# Mutating a minibinder against an aminoglycoside acetyltransferase

The target is aminoglycoside N(6')-acetyltransferase type 1 from Chlamydiota, a member of an enzyme family that inactivates aminoglycoside antibiotics.

Target sequence: MSSKFNFNFRHVTTANRQLVHSWLKQVHVSKWFYGQGLKNTLEDLDEFLQGSSLSQYWLGYDKDHPIAFFITSFIRKPDDDLTRWCIEEDDAITLDMLIGDTDYLGKGLSHILIQEFLASQFPLVAEVLIDPEATNSVAIHVYQKVGFTILGELIPSHSPNPHYMMRLNMRELMASLRLMHKEKQK

The binder has 63 residues and meets the target with two helices.

Starting design: MSSEELEALIEQYRKLKELLKEARRLYNADGGKDSEAYAIYEILFEAMARLYMRYREVAEEAA

Here is the predicted structure of the unmutated complex.
């Protein structure tokens, strides 16, 4: 009964470009993604579609219906600010995620989508980082349900607002998902 | 066909991650002053990222 949804994940293609653009304009997204940051993301998405970006862009689907958008990047530099938060620097990614289809908002699906995305698309990665604003208690709660833990606080150079650095251990996620599977077989 | 390609890409990705880890270790051991070690790291990083993208393309075709 809890498997009413059938989630799968695919890279964004040129055919999806306009859909992604429309989602980024929606109010629940655009209040966090606007101005130069939005412009940079759209330019980098086009670079990804042309094969020149090292970030990856994804859609989440329910069957064949696109509902969510993900951005992933491998953590690159030994001396990058992000590397000091990693145990395994060369085996870590950053994640950004949004639900684009508003019919899927407010249903407690965000943590499930993140868990299934990471388990299916990044099973070979050791760690995932995410850095929500400290006042974004809804997002922080979702990330904790996924299995992220808070490592510390920071004020990044690009924002006056405190953020949490949060980290997910992929081995622990995979173990947790296996345990949940066994419990459902009862 | 696609299943064999997928397994080969996973193996290549794991090997490349080990090379990248060693390149980073060598760069860090020199205190970040060896520009050739950093250049090798950057080449391996780009290769790893592009290989992962190919792995996902093949995985999507197999699904």
């Amino acid at each position: 009964m809890s498997s009413k949804f059938n989630f799968n994940f695919r890279h964004v293609t040129t055919a999806n470009r306009q859909l992604v653009h429309s989602w980024l304009k929606q109010v629940h997204v655009s209040k966090w993604f606007y101005g130069q940051g939005l412009k940079n993301t759209l330019e980098d998405l086009d670079e990804f579609l042309q094969g020149s970006s090292l970030s990856q862009y994804w859609l989440g689907y329910d069957k064949d219906h696109p509902i969510a958008f993900f951005i992933t990047s491998f953590i690159r530099k030994p001396d990058d600010d992000l590397t000091r938060w990693c145990i395994e620097e060369d085996d870590a990614i950053t994640l950004d995620m949004l639900i684009g289809d508003t019919d899927y908002l407010g249903k407690g699906l965000s943590h499930i989508l993140i868990q299934e995305f990471l388990a299916s698309q990044f099973p070979l990665v050791a760690e995932v980082l995410i850095d929500p604003e400290a006042t974004n208690s809804v997002a922080i709660h979702v990330y904790q349900k996924v299995g992220f833990t808070i490592l510390g606080e920071l004020i990044p150079s690009h924002s006056p607002n405190p953020h949490y650095m949060m980290r997910l251990n992929m081995r622990e996620l995979m173990a947790s998902l296996r345990l949940m599977h066994k419990e459902k077989q009862k | 066909m696609s299943s064999e390609e997928l397994e080969a890409l996973i193996e290549q990705y794991r090997k490349l991650k080990e090379l990248l880890k060693e390149a980073r270790r060598l760069y860090n051991a020199d205190g970040g002053k060896d520009s050739e070690a950093y250049a090798i790291y950057e080449i391996l990083f780009e290769a790893m990222a592009r290989l992962y993208m190919r792995y996902r393309e093949v995985a999507e075709e197999a699904a």

The site on the target includes strand residues Gln56, Trp58 and Phe74, nearby Leu54, an acidic loop from Glu88 to Asp91, and two stretches running from Arg76 to Asp79 and from Gln121 to Val125. All structures and binding effects here come from computation, not from experiment.

## 1. Position 49

With valine in place of Ala49, on the binder's second helix, predicted binding is much stronger. Alanine only grazes the target's Leu54, whereas valine rests against both Leu54 and Phe74. Its two extra methyl groups probably fill space beside these nonpolar side chains. This variant becomes the current lead.

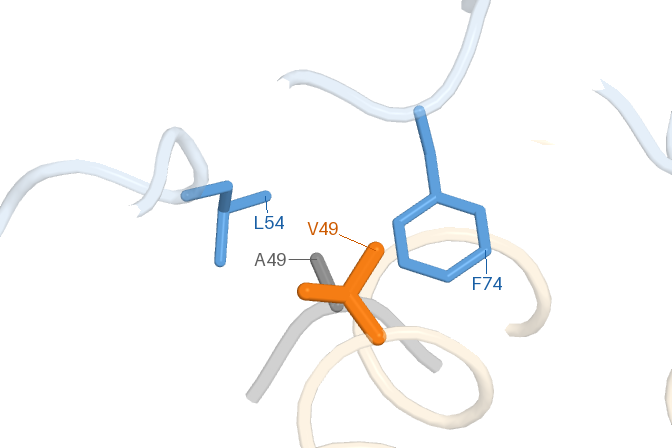
Valine in place of Ala49 beside the target's Leu54 and Phe74, with the old side chain gray, the new one orange and target residues blue. The close-ups each come from a single predicted structure, whose polar contacts are dashed; a bond that most other predictions lack is treated as absent in the text.

## 2. Position 24

Histidine in place of Arg24, on the first helix, is predicted to be neutral. Arginine forms salt bridges with the target's Glu89 and Asp90, while histidine simply lies against Lys77 and Asp90. The bridges may be worth little because water competes for their charges. The lead keeps Arg24.

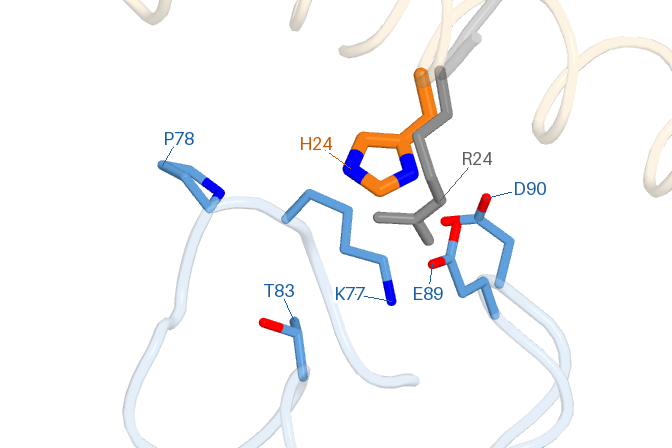
Histidine in place of Arg24, with the target's Lys77, Pro78, Glu89 and Asp90.

## 3. Position 52

A variant with histidine in place of Tyr52, on the second helix, comes out level in the prediction. Tyrosine touches the target's Phe74 and Phe122 and hydrogen-bonds to the Gln121 backbone. Histidine retains Phe122 and picks up Leu124, but loses the rest. New polar contacts from the binder's Tyr13 and Lys17 to the acidic loop may offset this and other losses. Tyr52 stays.

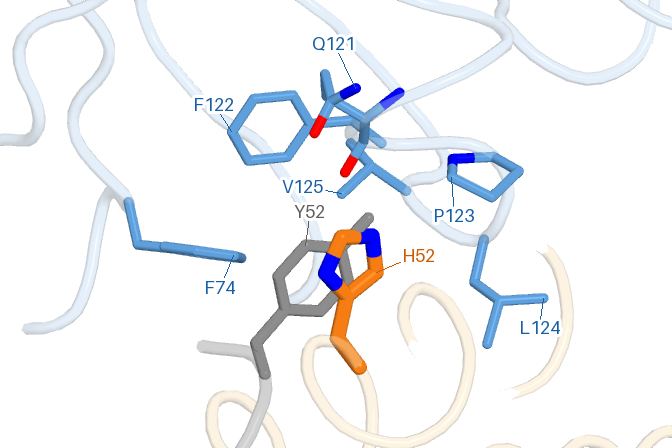
Histidine in place of Tyr52, near the target's Phe74, Gln121, Phe122 and Leu124.

## 4. Positions 56 and 60

Lysine in place of Arg56, together with arginine in place of Glu60, gives weaker predicted binding. Both original residues, near the end of the second helix, hydrogen-bond to the target's Gln121. Lysine still touches Gln121 and preserves a bond to the Ser120 backbone, while Arg60 finds no lasting partner. Losing both Gln121 bonds may explain the result, but the two effects cannot be separated. Neither mutation is kept.

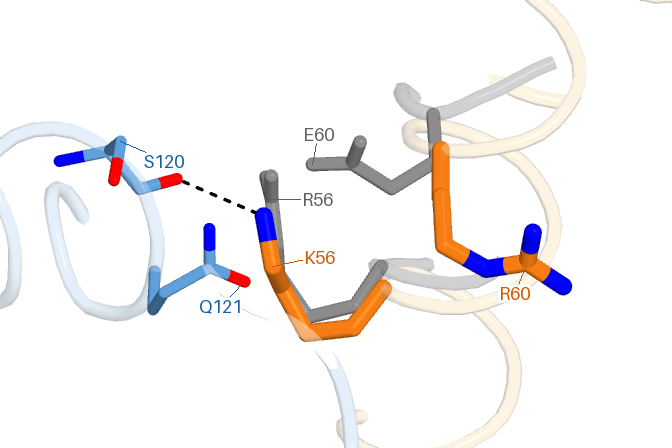
Lysine in place of Arg56 and arginine in place of Glu60, with the target's Ser120 and Gln121.

## 5. Position 56

Glutamine in place of Arg56 comes out ahead in the prediction. Arginine bonds to the target's Ser120 backbone and to Gln121. Glutamine instead bonds to the target's own Gln56 and the Gln121 backbone, and leans on Trp58. Its neutral amide can both donate and accept hydrogen bonds, which seems suited to linking strand and helix.

Elsewhere, the binder's Tyr13 gains a bond to the target's Asp91, and Tyr52 reaches Val125 and the Leu124 backbone. This is now the current lead.

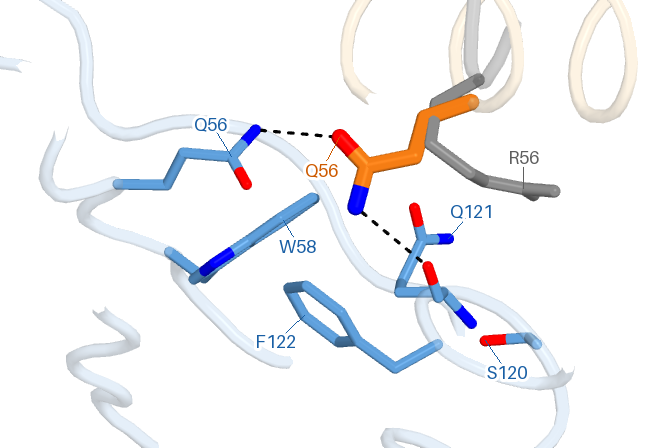
Glutamine in place of Arg56, among the target's Gln56, Trp58, Ser120 and Gln121.

## 6. Position 52

With valine in place of Tyr52, the design is expected to be a far weaker binder. Tyrosine now touches the target's Phe74, Phe122, Leu124 and Val125, and bonds to the backbones of Gln121 and Leu124. Valine reaches only the two phenylalanines, and binder positions 45, 46 and 49 lose contact with the target's Leu54. A short side chain with neither a ring nor a polar group apparently cannot seat the helix as well. The lead is unchanged.

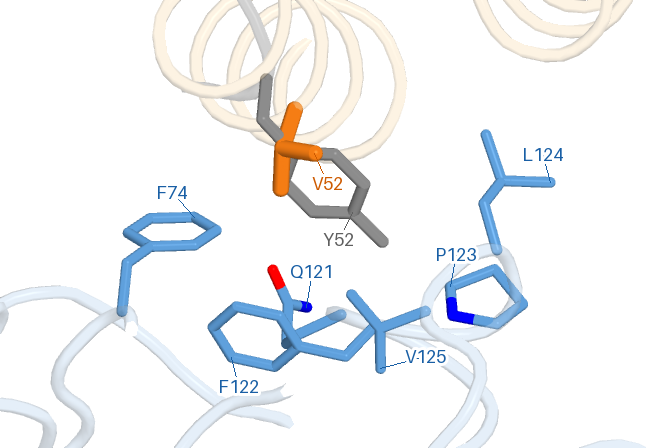
Valine in place of Tyr52, with the target's Phe74 and Gln121 through Val125.

## 7. Position 41

Histidine in place of Tyr41, on the second helix, leaves predicted binding about the same. Tyrosine lies against the target's Lys77 and Pro78 and hydrogen-bonds to Asp90 and the Lys77 backbone. Histidine keeps only the Pro78 contact, suggesting that those bonds add little. Tyr41 remains.

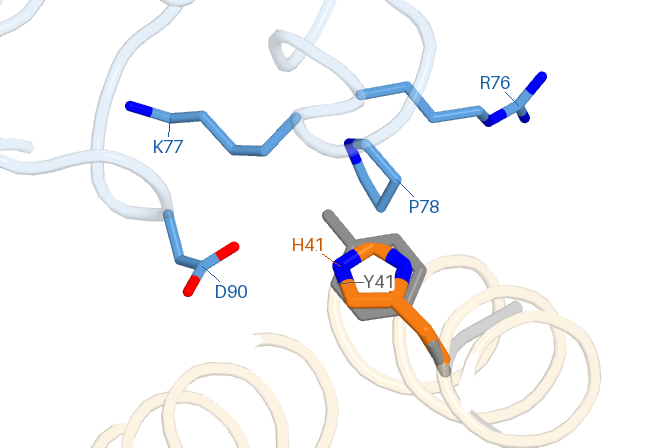
Histidine in place of Tyr41, near the target's Lys77, Pro78 and Asp90.

## 8. Position 55

Threonine in place of Tyr55, also on the second helix, is predicted to be deleterious. The ring covers the target's Pro123 and Leu124, whereas threonine makes no persistent contact. The binder's Tyr52 also shifts its backbone bond from Leu124 to Phe122. Uncovering this nonpolar surface is a plausible cause, and the mutation is dropped.

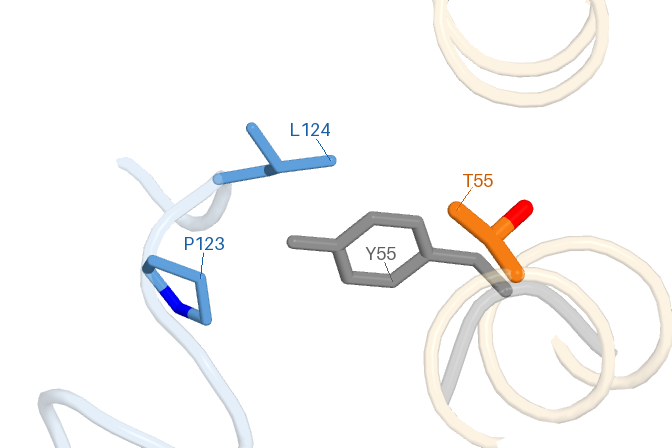
Threonine in place of Tyr55, opposite the target's Pro123 and Leu124.

## 9. Position 55

The model finds phenylalanine in place of Tyr55 about as likely to bind as the current lead. Both rings sit on the target's Pro123 and Leu124. Taken with the threonine result, this suggests that the ring matters and the hydroxyl is dispensable. The lead retains tyrosine.

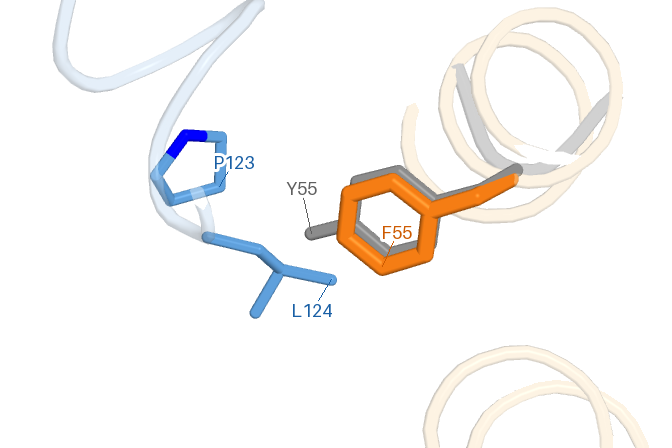
Phenylalanine in place of Tyr55, beside the target's Pro123 and Leu124.

## 10. Positions 21 and 56

Combining isoleucine in place of Lys21 with arginine in place of Gln56 puts the design behind in the prediction. On the first helix, lysine skims the target's Glu88 and Asp90, and isoleucine skims only Asp90. Arginine returns to Ser120 and Gln121, giving up the target's Gln56 and Trp58, and the bonds that the binder's Tyr13 and Tyr52 gained in variant 5 disappear. Undoing that earlier mutation is the likely cause, though isoleucine may contribute. Both are discarded.

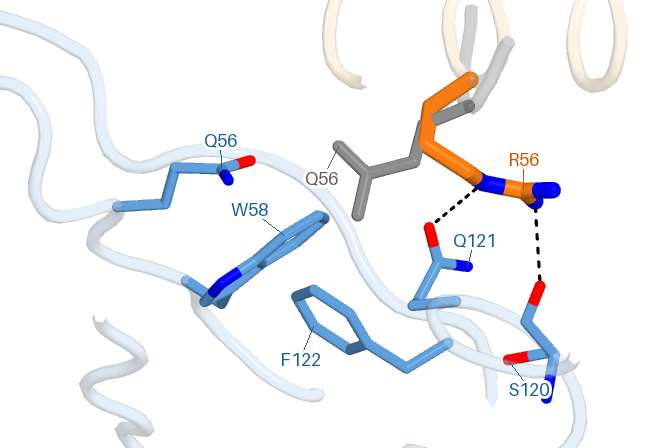
Arginine in place of the binder's Gln56, with the target's Gln56, Trp58, Ser120 and Gln121.

## 11. Position 53

Glutamine in place of Met53, on the second helix, has little effect on predicted binding. Methionine touches the target's Leu54 and Gln56, and glutamine only the latter. The Leu54 contact from this position appears expendable. Met53 stays.

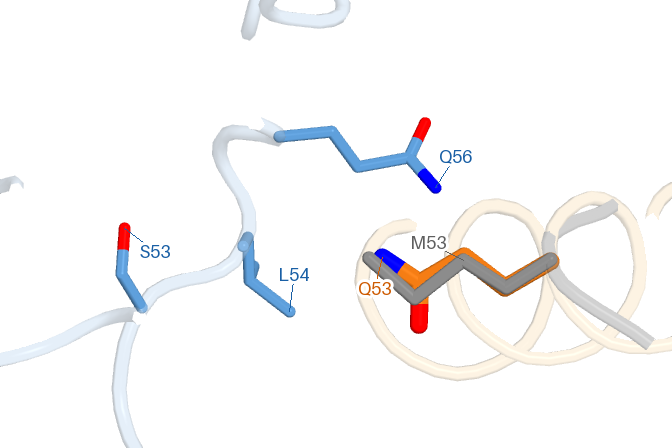
Glutamine in place of Met53, near the target's Ser53, Leu54 and Gln56.

## 12. Position 21

Tyrosine in place of Lys21 is predicted to be neutral. Lysine is already at the fringe of the target's acidic loop, and the ring merely brushes Asp90, so little is gained or lost. The lead keeps lysine.

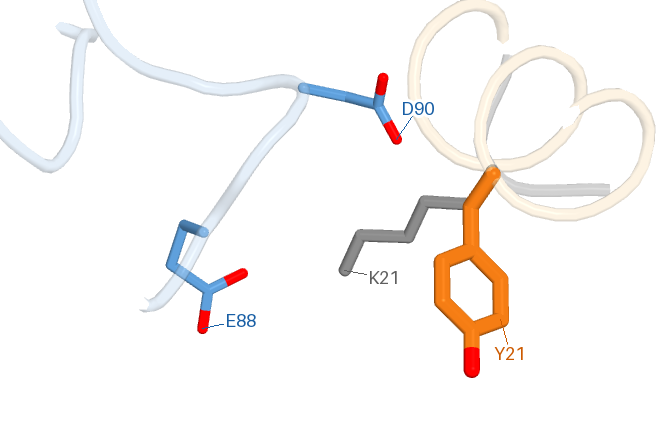
Tyrosine in place of Lys21, with the target's Glu88 and Asp90.

## 13. Position 52

Tryptophan in place of Tyr52 is less likely to bind, by the model. It holds the target's Phe74, Phe122 and Leu124, keeps the Gln121 backbone bond and adds Pro123. However, it loses Val125 and the Leu124 backbone bond, and the binder's Tyr55 comes off Leu124. The double ring may crowd a space that accommodates a single one. Tyrosine is retained.

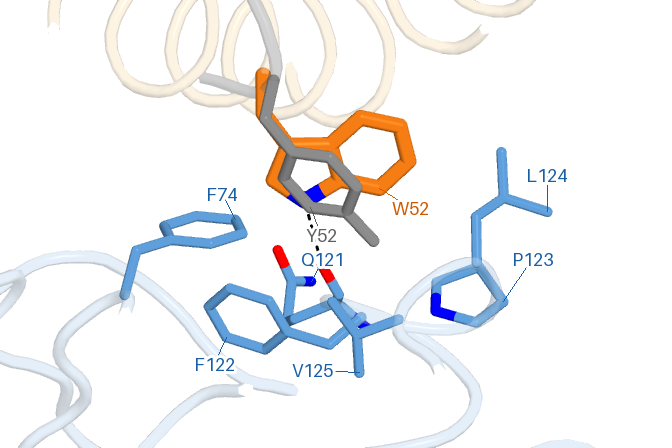
Tryptophan in place of Tyr52, among the target's Phe74 and Gln121 through Val125.

## 14. Position 21

With arginine in place of Lys21, the prediction hardly moves. Arginine comes close to the target's Glu89, Asp90 and Asp91 but, like lysine, forms no salt bridge. Being near opposite charges seems insufficient here, and the lead stands.

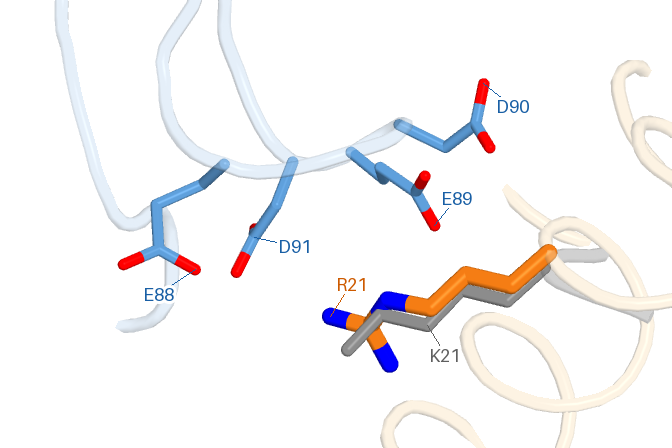
Arginine in place of Lys21, by the target's Glu88 through Asp91.

## 15. Positions 27 and 45

Tryptophan in place of Tyr27, paired with methionine in place of Phe45, is predicted to be beneficial. On the first helix, Tyr27 has no consistent contact in the current lead, while the larger tryptophan reaches the target's Pro78 and Asp79. On the second, methionine gives up phenylalanine's contacts with Leu54, Phe74 and Ile75, keeps Arg76 and adds Asp90.

The binder's Arg24 and Tyr38 also gain contacts with Pro78 and Asp79, respectively, although Glu42 loses its salt bridge to the target's Arg76. Fuller coverage of this loop may explain the gain, but neither mutation is tested alone. Both are carried forward.

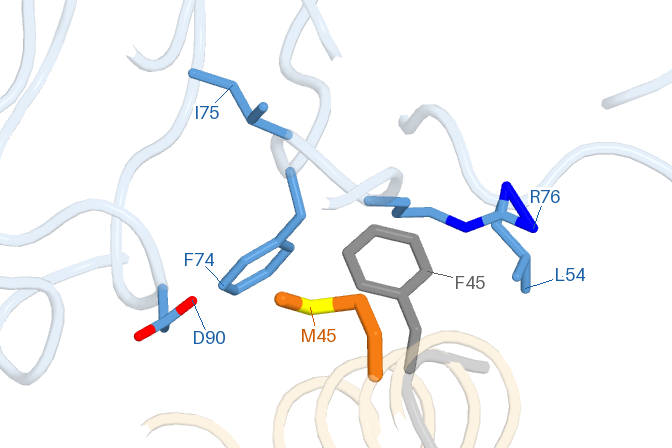
Methionine in place of Phe45, with the target's Leu54, Phe74, Ile75, Arg76 and Asp90.

## What the predictions favor

The best design is variant 15, which differs from the start by Trp27, Met45, Val49 and Gln56. Its modelled interface is confident, and its predicted binding is much stronger than the starting design's.

Final design: MSSEELEALIEQYRKLKELLKEARRLWNADGGKDSEAYAIYEILMEAMVRLYMRYQEVAEEAA

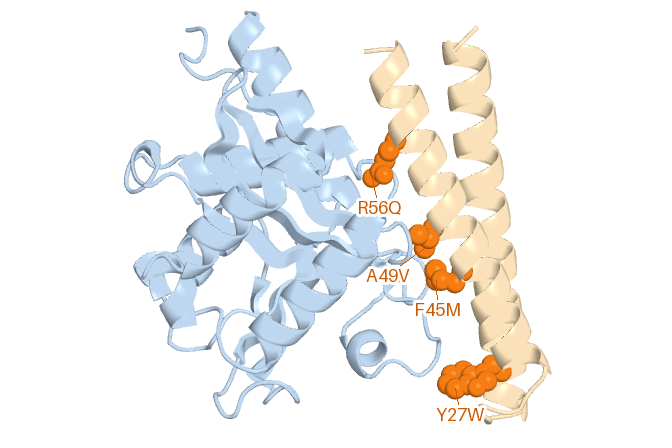
The final complex, with the target pale blue, the binder pale orange and side chains that differ from the start as orange spheres.

The predictions favor close nonpolar packing along the binder's second helix. Position 49 does better with valine than alanine against the target's Leu54 and Phe74. Position 52 suits tyrosine, which joins ring packing with backbone hydrogen bonds, although histidine is tolerated in an earlier lead. Position 55 wants an aromatic ring over the target's Pro123 and Leu124, and position 56 prefers glutamine between the target's Gln56, Trp58 and Gln121. Trp27 and Met45 are favored as a pair around the target's Arg76 to Asp79.

The single substitutions tried at binder positions 21, 24, 41 and 53 make little predicted difference, even when salt bridges or hydrogen bonds are lost. The models argue against valine or tryptophan at 52, threonine at 55, a return to arginine at 56, and the combination of Lys56 with Arg60.